Antibody Fv designs against a DUF1844 domain-containing protein

A lysine stands out from one helix of the target, a DUF1844 domain-containing protein from Verrucomicrobiaceae, and meets a cluster of acidic side chains on the starting antibody Fv. The structures here are models, so every effect on binding is a prediction and none is a measurement.

Target sequence: MMDNDPRFADFVILQAQNAGMFLGQVPNPVSGQPEIRIEAARSVLDSLEMLENKTTGNRTPEEDKLLQTALLNLRSLYSEVEARKPPGES

Starting design: VH: QVQLVQSGAELKKPGASVKLSCKASGYSFTNYSMSWVKQATGQGLEWIGEIDPYDGETYYNEKFKGRATLTADKSTSTAYMELRSLRSEDSAVYFCARFNIIIMRAIWGTGTTVTVSS VL: DIQMTQSPSSLSASVGDRVTITCKASDHVGNLLAWYQQKPGQAPRLLISGPNTLQTGVPSRFSGSGTGKDYTLTISSLQPEDFATYYCQQFRRYPRTFGGGTKVEIK

Predicted complex (target, then binder):
């Protein structure tokens, strides 16, 4: 039986918040405007997906719920932002 | 556009119950938890509890445990809070709010005023 | 439960003043902290999350800082529209407690 590891939750939340920043949910500190860095956001999503794969069978129900919720939320937001991206941006 | 539209004002007597509603629109209701917050007149914000609409899992502030019940109806995208055994101290504005630390967003409902008077 | 002790409970300041509001947590909350602004008759508005990240549409005169247990919201040059009550909230543990609030009055 596995116990919850709060460090797992903290890590997932930190990475998800970084992806949210790259998806324009917070303004750039210099410009005062949100700055979308879609490739950086994709990289964070890839890392969380890697974490999901590498921890298969080793997450408590609570840890799994958090990770799955983070992935679901970020994938949804990523798709929304990608669909709004102006032509010519990468 | 994400909206949380709350039910109208309630006037209740002590000892009664009230059930408040919070209708969500503009997003997938089951993807995000819903919180409830109390604010008595001239007072601060007090977190009541949270429900995950996907599976109905709830968390409560101990002060409200046993008197508050959070539910969610997926088919209507509506969260509910029932508060039983009302007292004058329960007179407040009650907000539903979608706090999401995963995507760093907070969406607040319109608020429902509950007045409990003799 | 993590208690959030917010100070001061109220203050009066002039337009242009630098205003500092603090929250002290009873246990470590890391970056799982938010600041809200609430004007009379309105729902709160998220200003800052995590503890120094400004939300979209929030003026740059607002800033946040802090680590561990001690957090600060600063308004570098107070404007008339900043008359409001400010709250912190922690998300490290359930219940997701708020600070007691700071009412900012413009002289």

Numbering runs sequentially along each chain. Binder residues are marked VH or VL, and unmarked residues belong to the target. The lysine is Lys65, initially paired with VH Asp52, Asp55 and Glu57. The site also takes in the helical surfaces around Asn73 and Ile13 and a loop around Val26. Each variant is compared with the parent, the best design up to that point.

The first variant combines VH R105T in CDR-H3 with VL L32F in CDR-L1. In the parent, VH Arg105 hydrogen-bonds to Gln25 and VL Leu32 rests against Ile13. The pair is predicted to impair binding. The model cannot place this variant reliably. Threonine may be too short to reach Gln25, or phenylalanine too bulky beside Ile13.

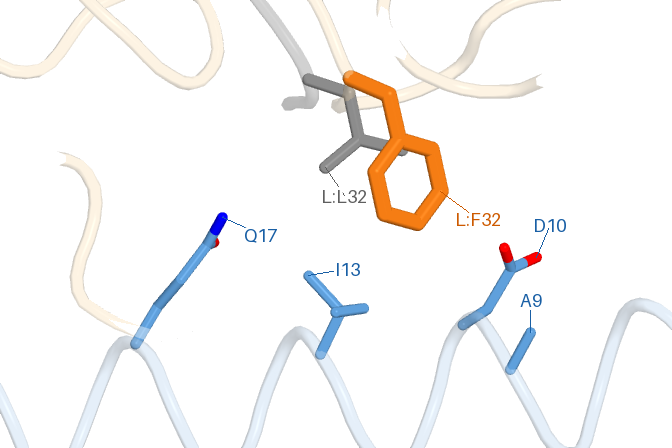
VL L32F near Asp10, Ile13 and Gln17, with the old side chain gray, the new one orange and target residues blue. The close-ups each come from a single predicted structure, whose polar contacts are dashed; a bond that most other predictions lack is treated as absent in the text.

VH N31Y in CDR-H1 comes with VL R92H in CDR-L3. VH Asn31 lies against Leu72 and bonds through its backbone to Asn73, while VL Arg92 forms a salt bridge with Asp10. This variant is a much poorer predicted binder, and its position on the target is uncertain. A shorter, mostly neutral histidine would probably give up the salt bridge, though the tyrosine may contribute too.

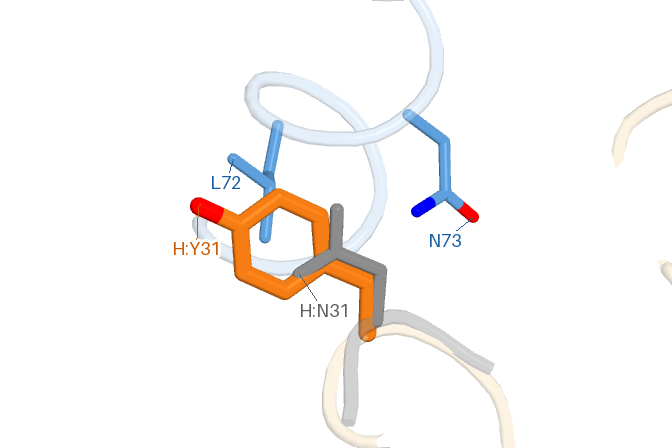
VH N31Y laid onto the parent's pose, beside Leu72 and Asn73.

VL T56Y replaces a CDR-L2 threonine that touches Pro34. The replacement is predicted to improve binding, and the variant becomes the parent. The tyrosine spreads across Gly24, Gln25, Val26, Pro27 and Pro34 and hydrogen-bonds to the backbone of Gly24 and Val26. An aromatic ring suits the nonpolar faces of proline and valine, and the wider coverage probably outweighs losses elsewhere, including the bond from VL Asn31 to Gln17.

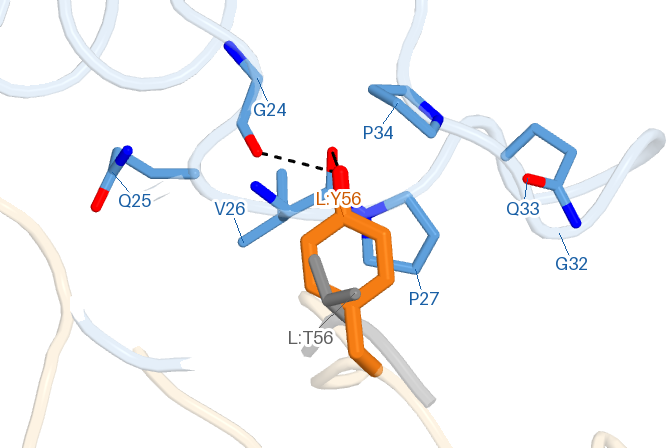
VL T56Y beside the target loop containing Gly24, Val26, Pro27 and Pro34.

VH R98Q alters an arginine at the base of CDR-H3 that has no lasting contact with the target. Predicted binding is essentially unchanged, and the parent stays. Glutamine makes no steady contact either, so the charge here appears dispensable, even though VH Arg105 loses its hold on Gln25 and Glu89.

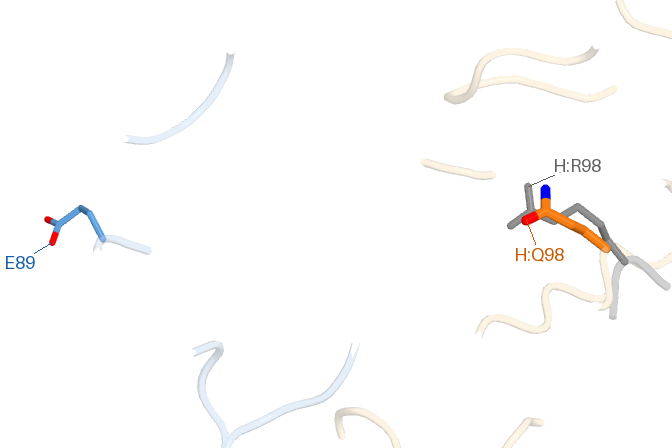
VH R98Q, shown with Glu89.

VH R105L is paired with VL T53N in CDR-L2. VH Arg105 hydrogen-bonds to Gln25 and forms a salt bridge with Glu89, and VL Thr53 sits against Val26. The result is a better predicted binder, and both replacements are carried forward. The leucine has no steady target contact and the asparagine only grazes Val26, but the Fv shifts. VH Asn31 and Tyr32 now reach Ser76, while CDR-H3 gives up contacts with Gln17, Ala70 and Asn73. The benefit may come from this new seating, and cannot be assigned to either replacement alone.

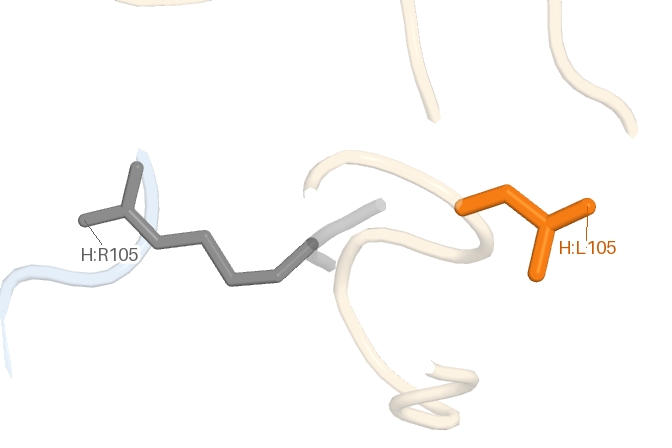
VH R105L, with the old binder laid onto the new pose and no target residue close enough to draw.

VH L105T changes that same leucine, which stands clear of the target. Threonine is predicted to impair binding, so leucine stays. The new side chain just brushes Gln25. CDR-H3 recovers its earlier contacts with Gln17, Ala70 and Asn73, while CDR-H1 loses Ser76. This reversal suggests that position 105 acts indirectly, with leucine favoring the seating that brings CDR-H1 to Ser76.

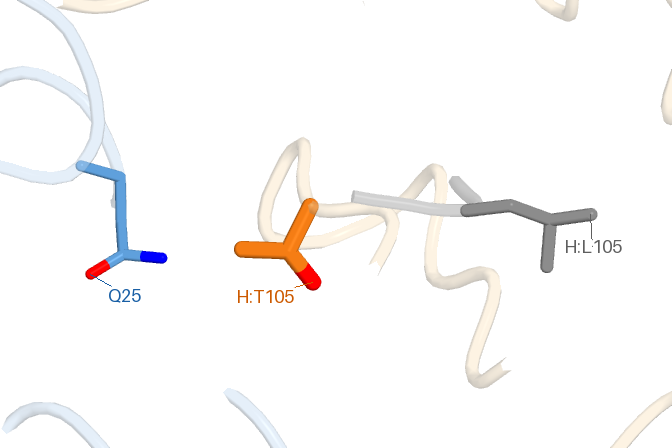
VH L105T near Gln25, with the old binder laid onto the new pose.

VH N31H and VH S33D both fall in CDR-H1. VH Asn31 bonds to Ser76 and, through its backbone, to Asn73, whereas VH Ser33 has no steady partner. Together they are predicted to improve binding, giving a new parent. The histidine lies against Leu72 and Ser76 and keeps the backbone bond. The aspartate forms a salt bridge with Lys65 as VH Glu57 loses its own. Ring packing and a better-placed negative charge are both plausible reasons, though their shares are unknown.

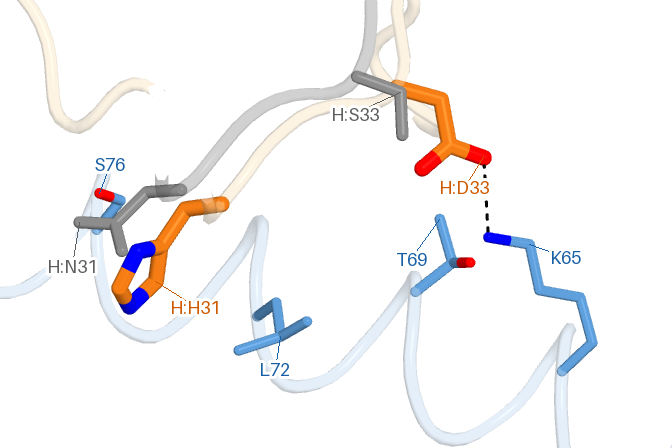
VH N31H and VH S33D with Lys65, Thr69, Leu72 and Ser76.

VH Y32L and VL Y56W each replace a tyrosine. VH Tyr32 leans on Asn73 and Ser76, and VL Tyr56 covers Val26, Pro27 and Pro34 while bonding to the loop backbone. Binding is predicted to be greatly impaired, and no dependable pose emerges. Leucine lacks the flat face that meets the helix, and tryptophan may be too large for the loop. Either could account for the loss.

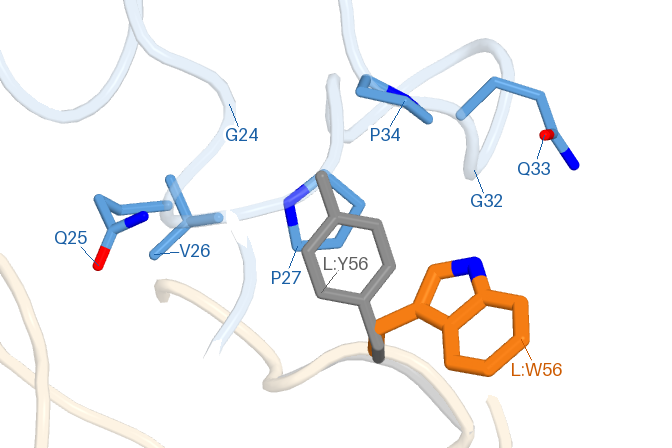
VL Y56W laid onto the parent's pose, beside Gly24, Val26, Pro27 and Pro34.

VH H31D accompanies VH A106F in CDR-H3. VH His31 contacts Leu72, Asn73 and Ser76, while VH Ala106 has no regular target contact. The combination is a far poorer predicted binder. Aspartate keeps the histidine's partners and adds a hydrogen bond to Ser76, and phenylalanine stays off the target, so the direct contacts do not explain the drop. The added bulk may disturb CDR-H3, where VH Phe99 loses Thr69 and VH Asn100 loses Gln25.

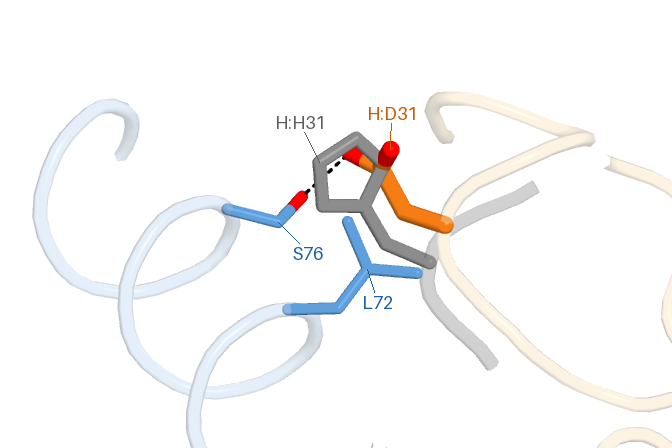
VH H31D beside Leu72 and Ser76.

VH H31M and VH R98N replace the histidine lying on Leu72 and Ser76 and the arginine that has no steady target partner. They are predicted to impair binding severely, and the model finds no trustworthy placement. Glutamine's earlier tolerance at VH 98 casts some suspicion on the flexible methionine, but the shorter asparagine could also unsettle CDR-H3.

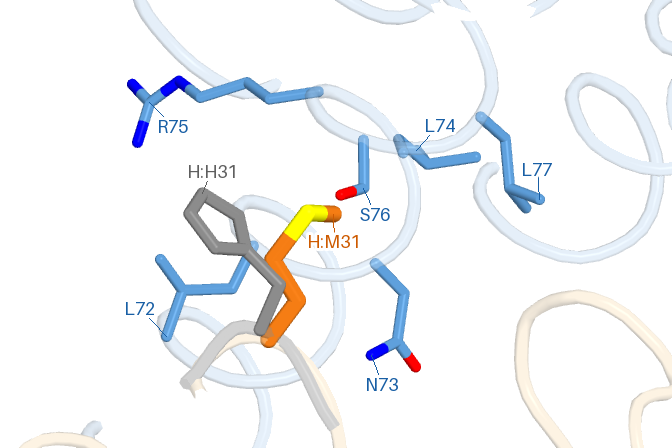
VH H31M laid onto the parent's pose, near Leu72, Asn73 and Ser76.

VH R98W changes that noncontacting arginine alone. The variant is a much poorer predicted binder. Tryptophan makes no steady contact either, yet the Fv moves: VH Ile102 and Ile103 leave Gln25, and VH Tyr54 leaves Leu72. A position that accepts glutamine may lack room for a large, rigid ring, which could displace the loop it supports.

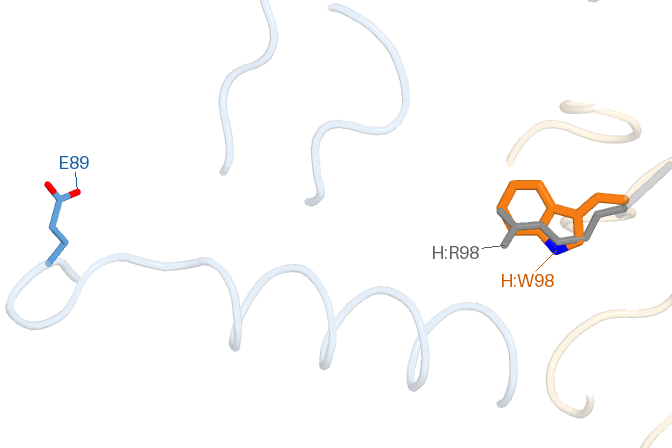
VH R98W, shown with Glu89.

VL N31Q in CDR-L1 is combined with VL Y56F. VL Asn31 skims Ile13 and Gln17, and VL Tyr56 both covers the target loop and bonds to its backbone. This pair is predicted to impair binding. The glutamine makes only glancing contacts, now extending to Asp10 and Leu14. Phenylalanine retains the loop packing but loses the backbone bonds. The cost could lie in the longer glutamine, the missing hydroxyl or both.

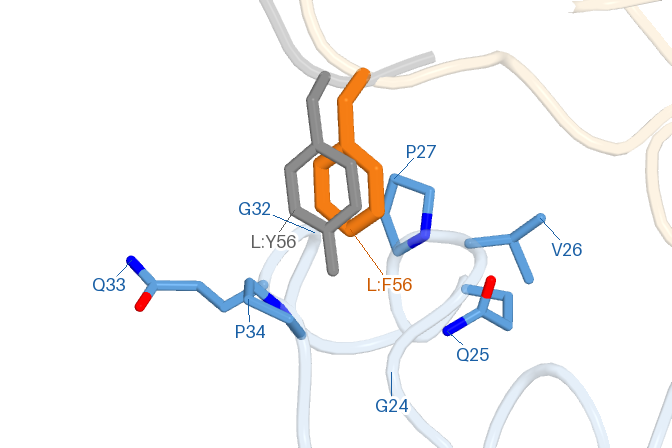
VL Y56F, made alongside VL N31Q, with Gly24, Gln25, Val26, Pro27 and Pro34.

VL Y56F appears again with VH M104L, which replaces a CDR-H3 methionine in marginal contact with Gln17. Predicted binding stays about level, and the parent is retained. The leucine has no steady contact, and phenylalanine again covers the loop without hydrogen bonds. Unless the leucine masks a loss, the ring matters more than the hydroxyl, which points toward VL N31Q as the burden in the previous variant.

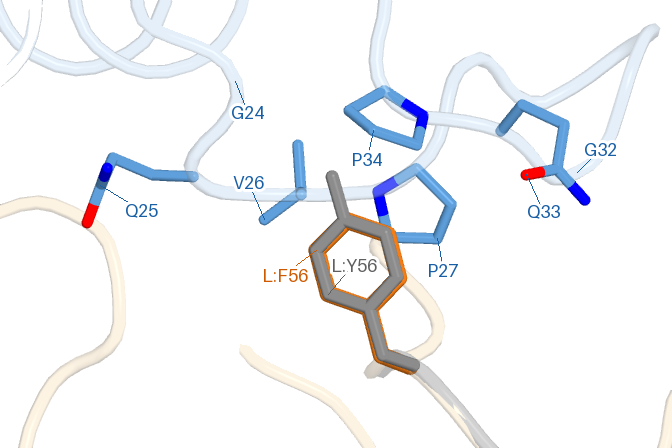
VL Y56F, made alongside VH M104L, with Gly24, Gln25, Val26, Pro27 and Pro34.

VH Y32R comes with VH I101V in CDR-H3. VH Tyr32 rests on Asn73 and Ser76, while VH Ile101 fits against Ala70 and Asn73 and bonds through its backbone to Gln17 and Asn73. A far poorer predicted binder results, with no reliable pose. Arginine trades a ring for a flexible, charged chain, and valine shortens a central nonpolar side chain, so both sets of contacts around Asn73 may suffer.

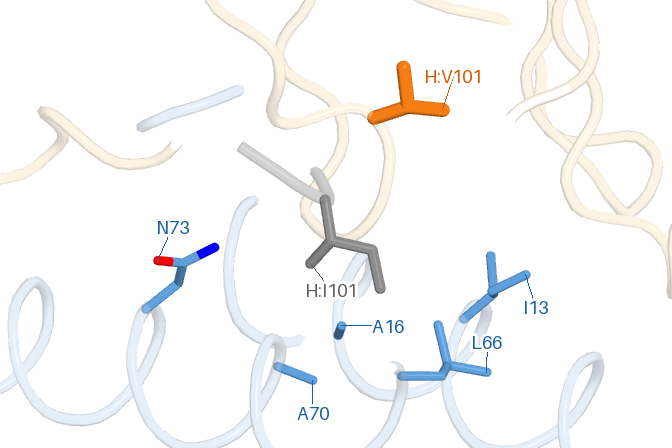
VH I101V near Ile13, Ala16, Leu66, Ala70 and Asn73.

VL N53L and VL Y94D replace residues in light contact with Val26 and Lys65, respectively. The two are predicted to impair binding. The leucine settles against Gln17, but the CDR-L3 aspartate forms no steady contact, and VH Asp52 loses its salt bridge to Lys65. The extra negative charge may upset the existing acidic cluster, although the leucine's role is not separated out.

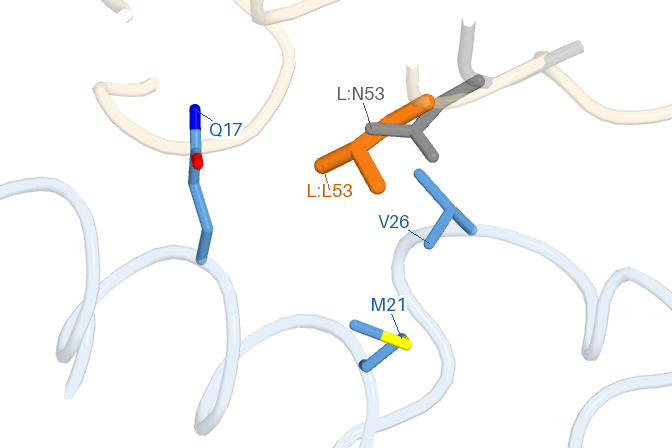
VL N53L with Gln17, Met21 and Val26.

The best design overall carries VH N31H, S33D and R105L with VL T53N and T56Y. It is a far better predicted binder than the starting design, and its interface is modeled with confidence.

Final design: VH: QVQLVQSGAELKKPGASVKLSCKASGYSFTHYDMSWVKQATGQGLEWIGEIDPYDGETYYNEKFKGRATLTADKSTSTAYMELRSLRSEDSAVYFCARFNIIIMLAIWGTGTTVTVSS VL: DIQMTQSPSSLSASVGDRVTITCKASDHVGNLLAWYQQKPGQAPRLLISGPNNLQYGVPSRFSGSGTGKDYTLTISSLQPEDFATYYCQQFRRYPRTFGGGTKVEIK

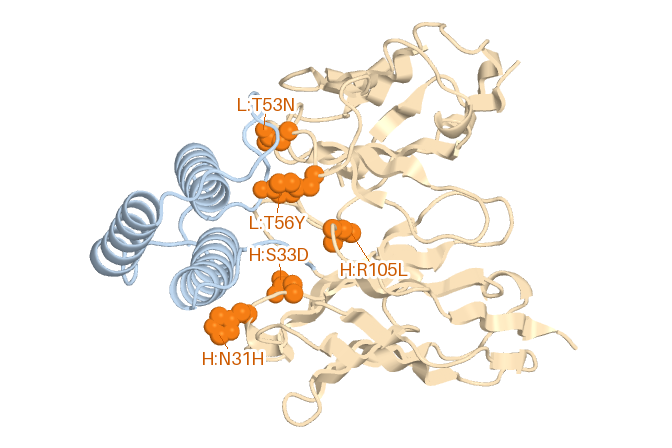
The final complex, with the target pale blue, the binder pale orange and the side chains that differ from the start as orange spheres.

The predictions favor an aromatic ring at VL 56 over Val26, Pro27 and Pro34, with tyrosine also bonding to the loop backbone. Along Leu72, Asn73 and Ser76 they favor histidine at VH 31 and tyrosine at VH 32. The nonpolar VH Ile101, Ile102 and Ile103 span Ala70, Gln17 and Gln25, and VL Leu32 covers Ile13. Charges are matched around them: VH Asp33 and Asp52 meet Lys65, VL Arg92 meets Asp10, and VL Arg93 meets Glu62.

Away from direct contact, the predictions prefer leucine to threonine at VH 105 and argue against tryptophan at VH 98. Less certainly, since the evidence comes from paired replacements, they discourage removing the rings at VH 31 and 32, shortening VH Ile101, losing the charge at VL 92, enlarging VL Tyr56 or VH Ala106, and adding an acid at VL 94.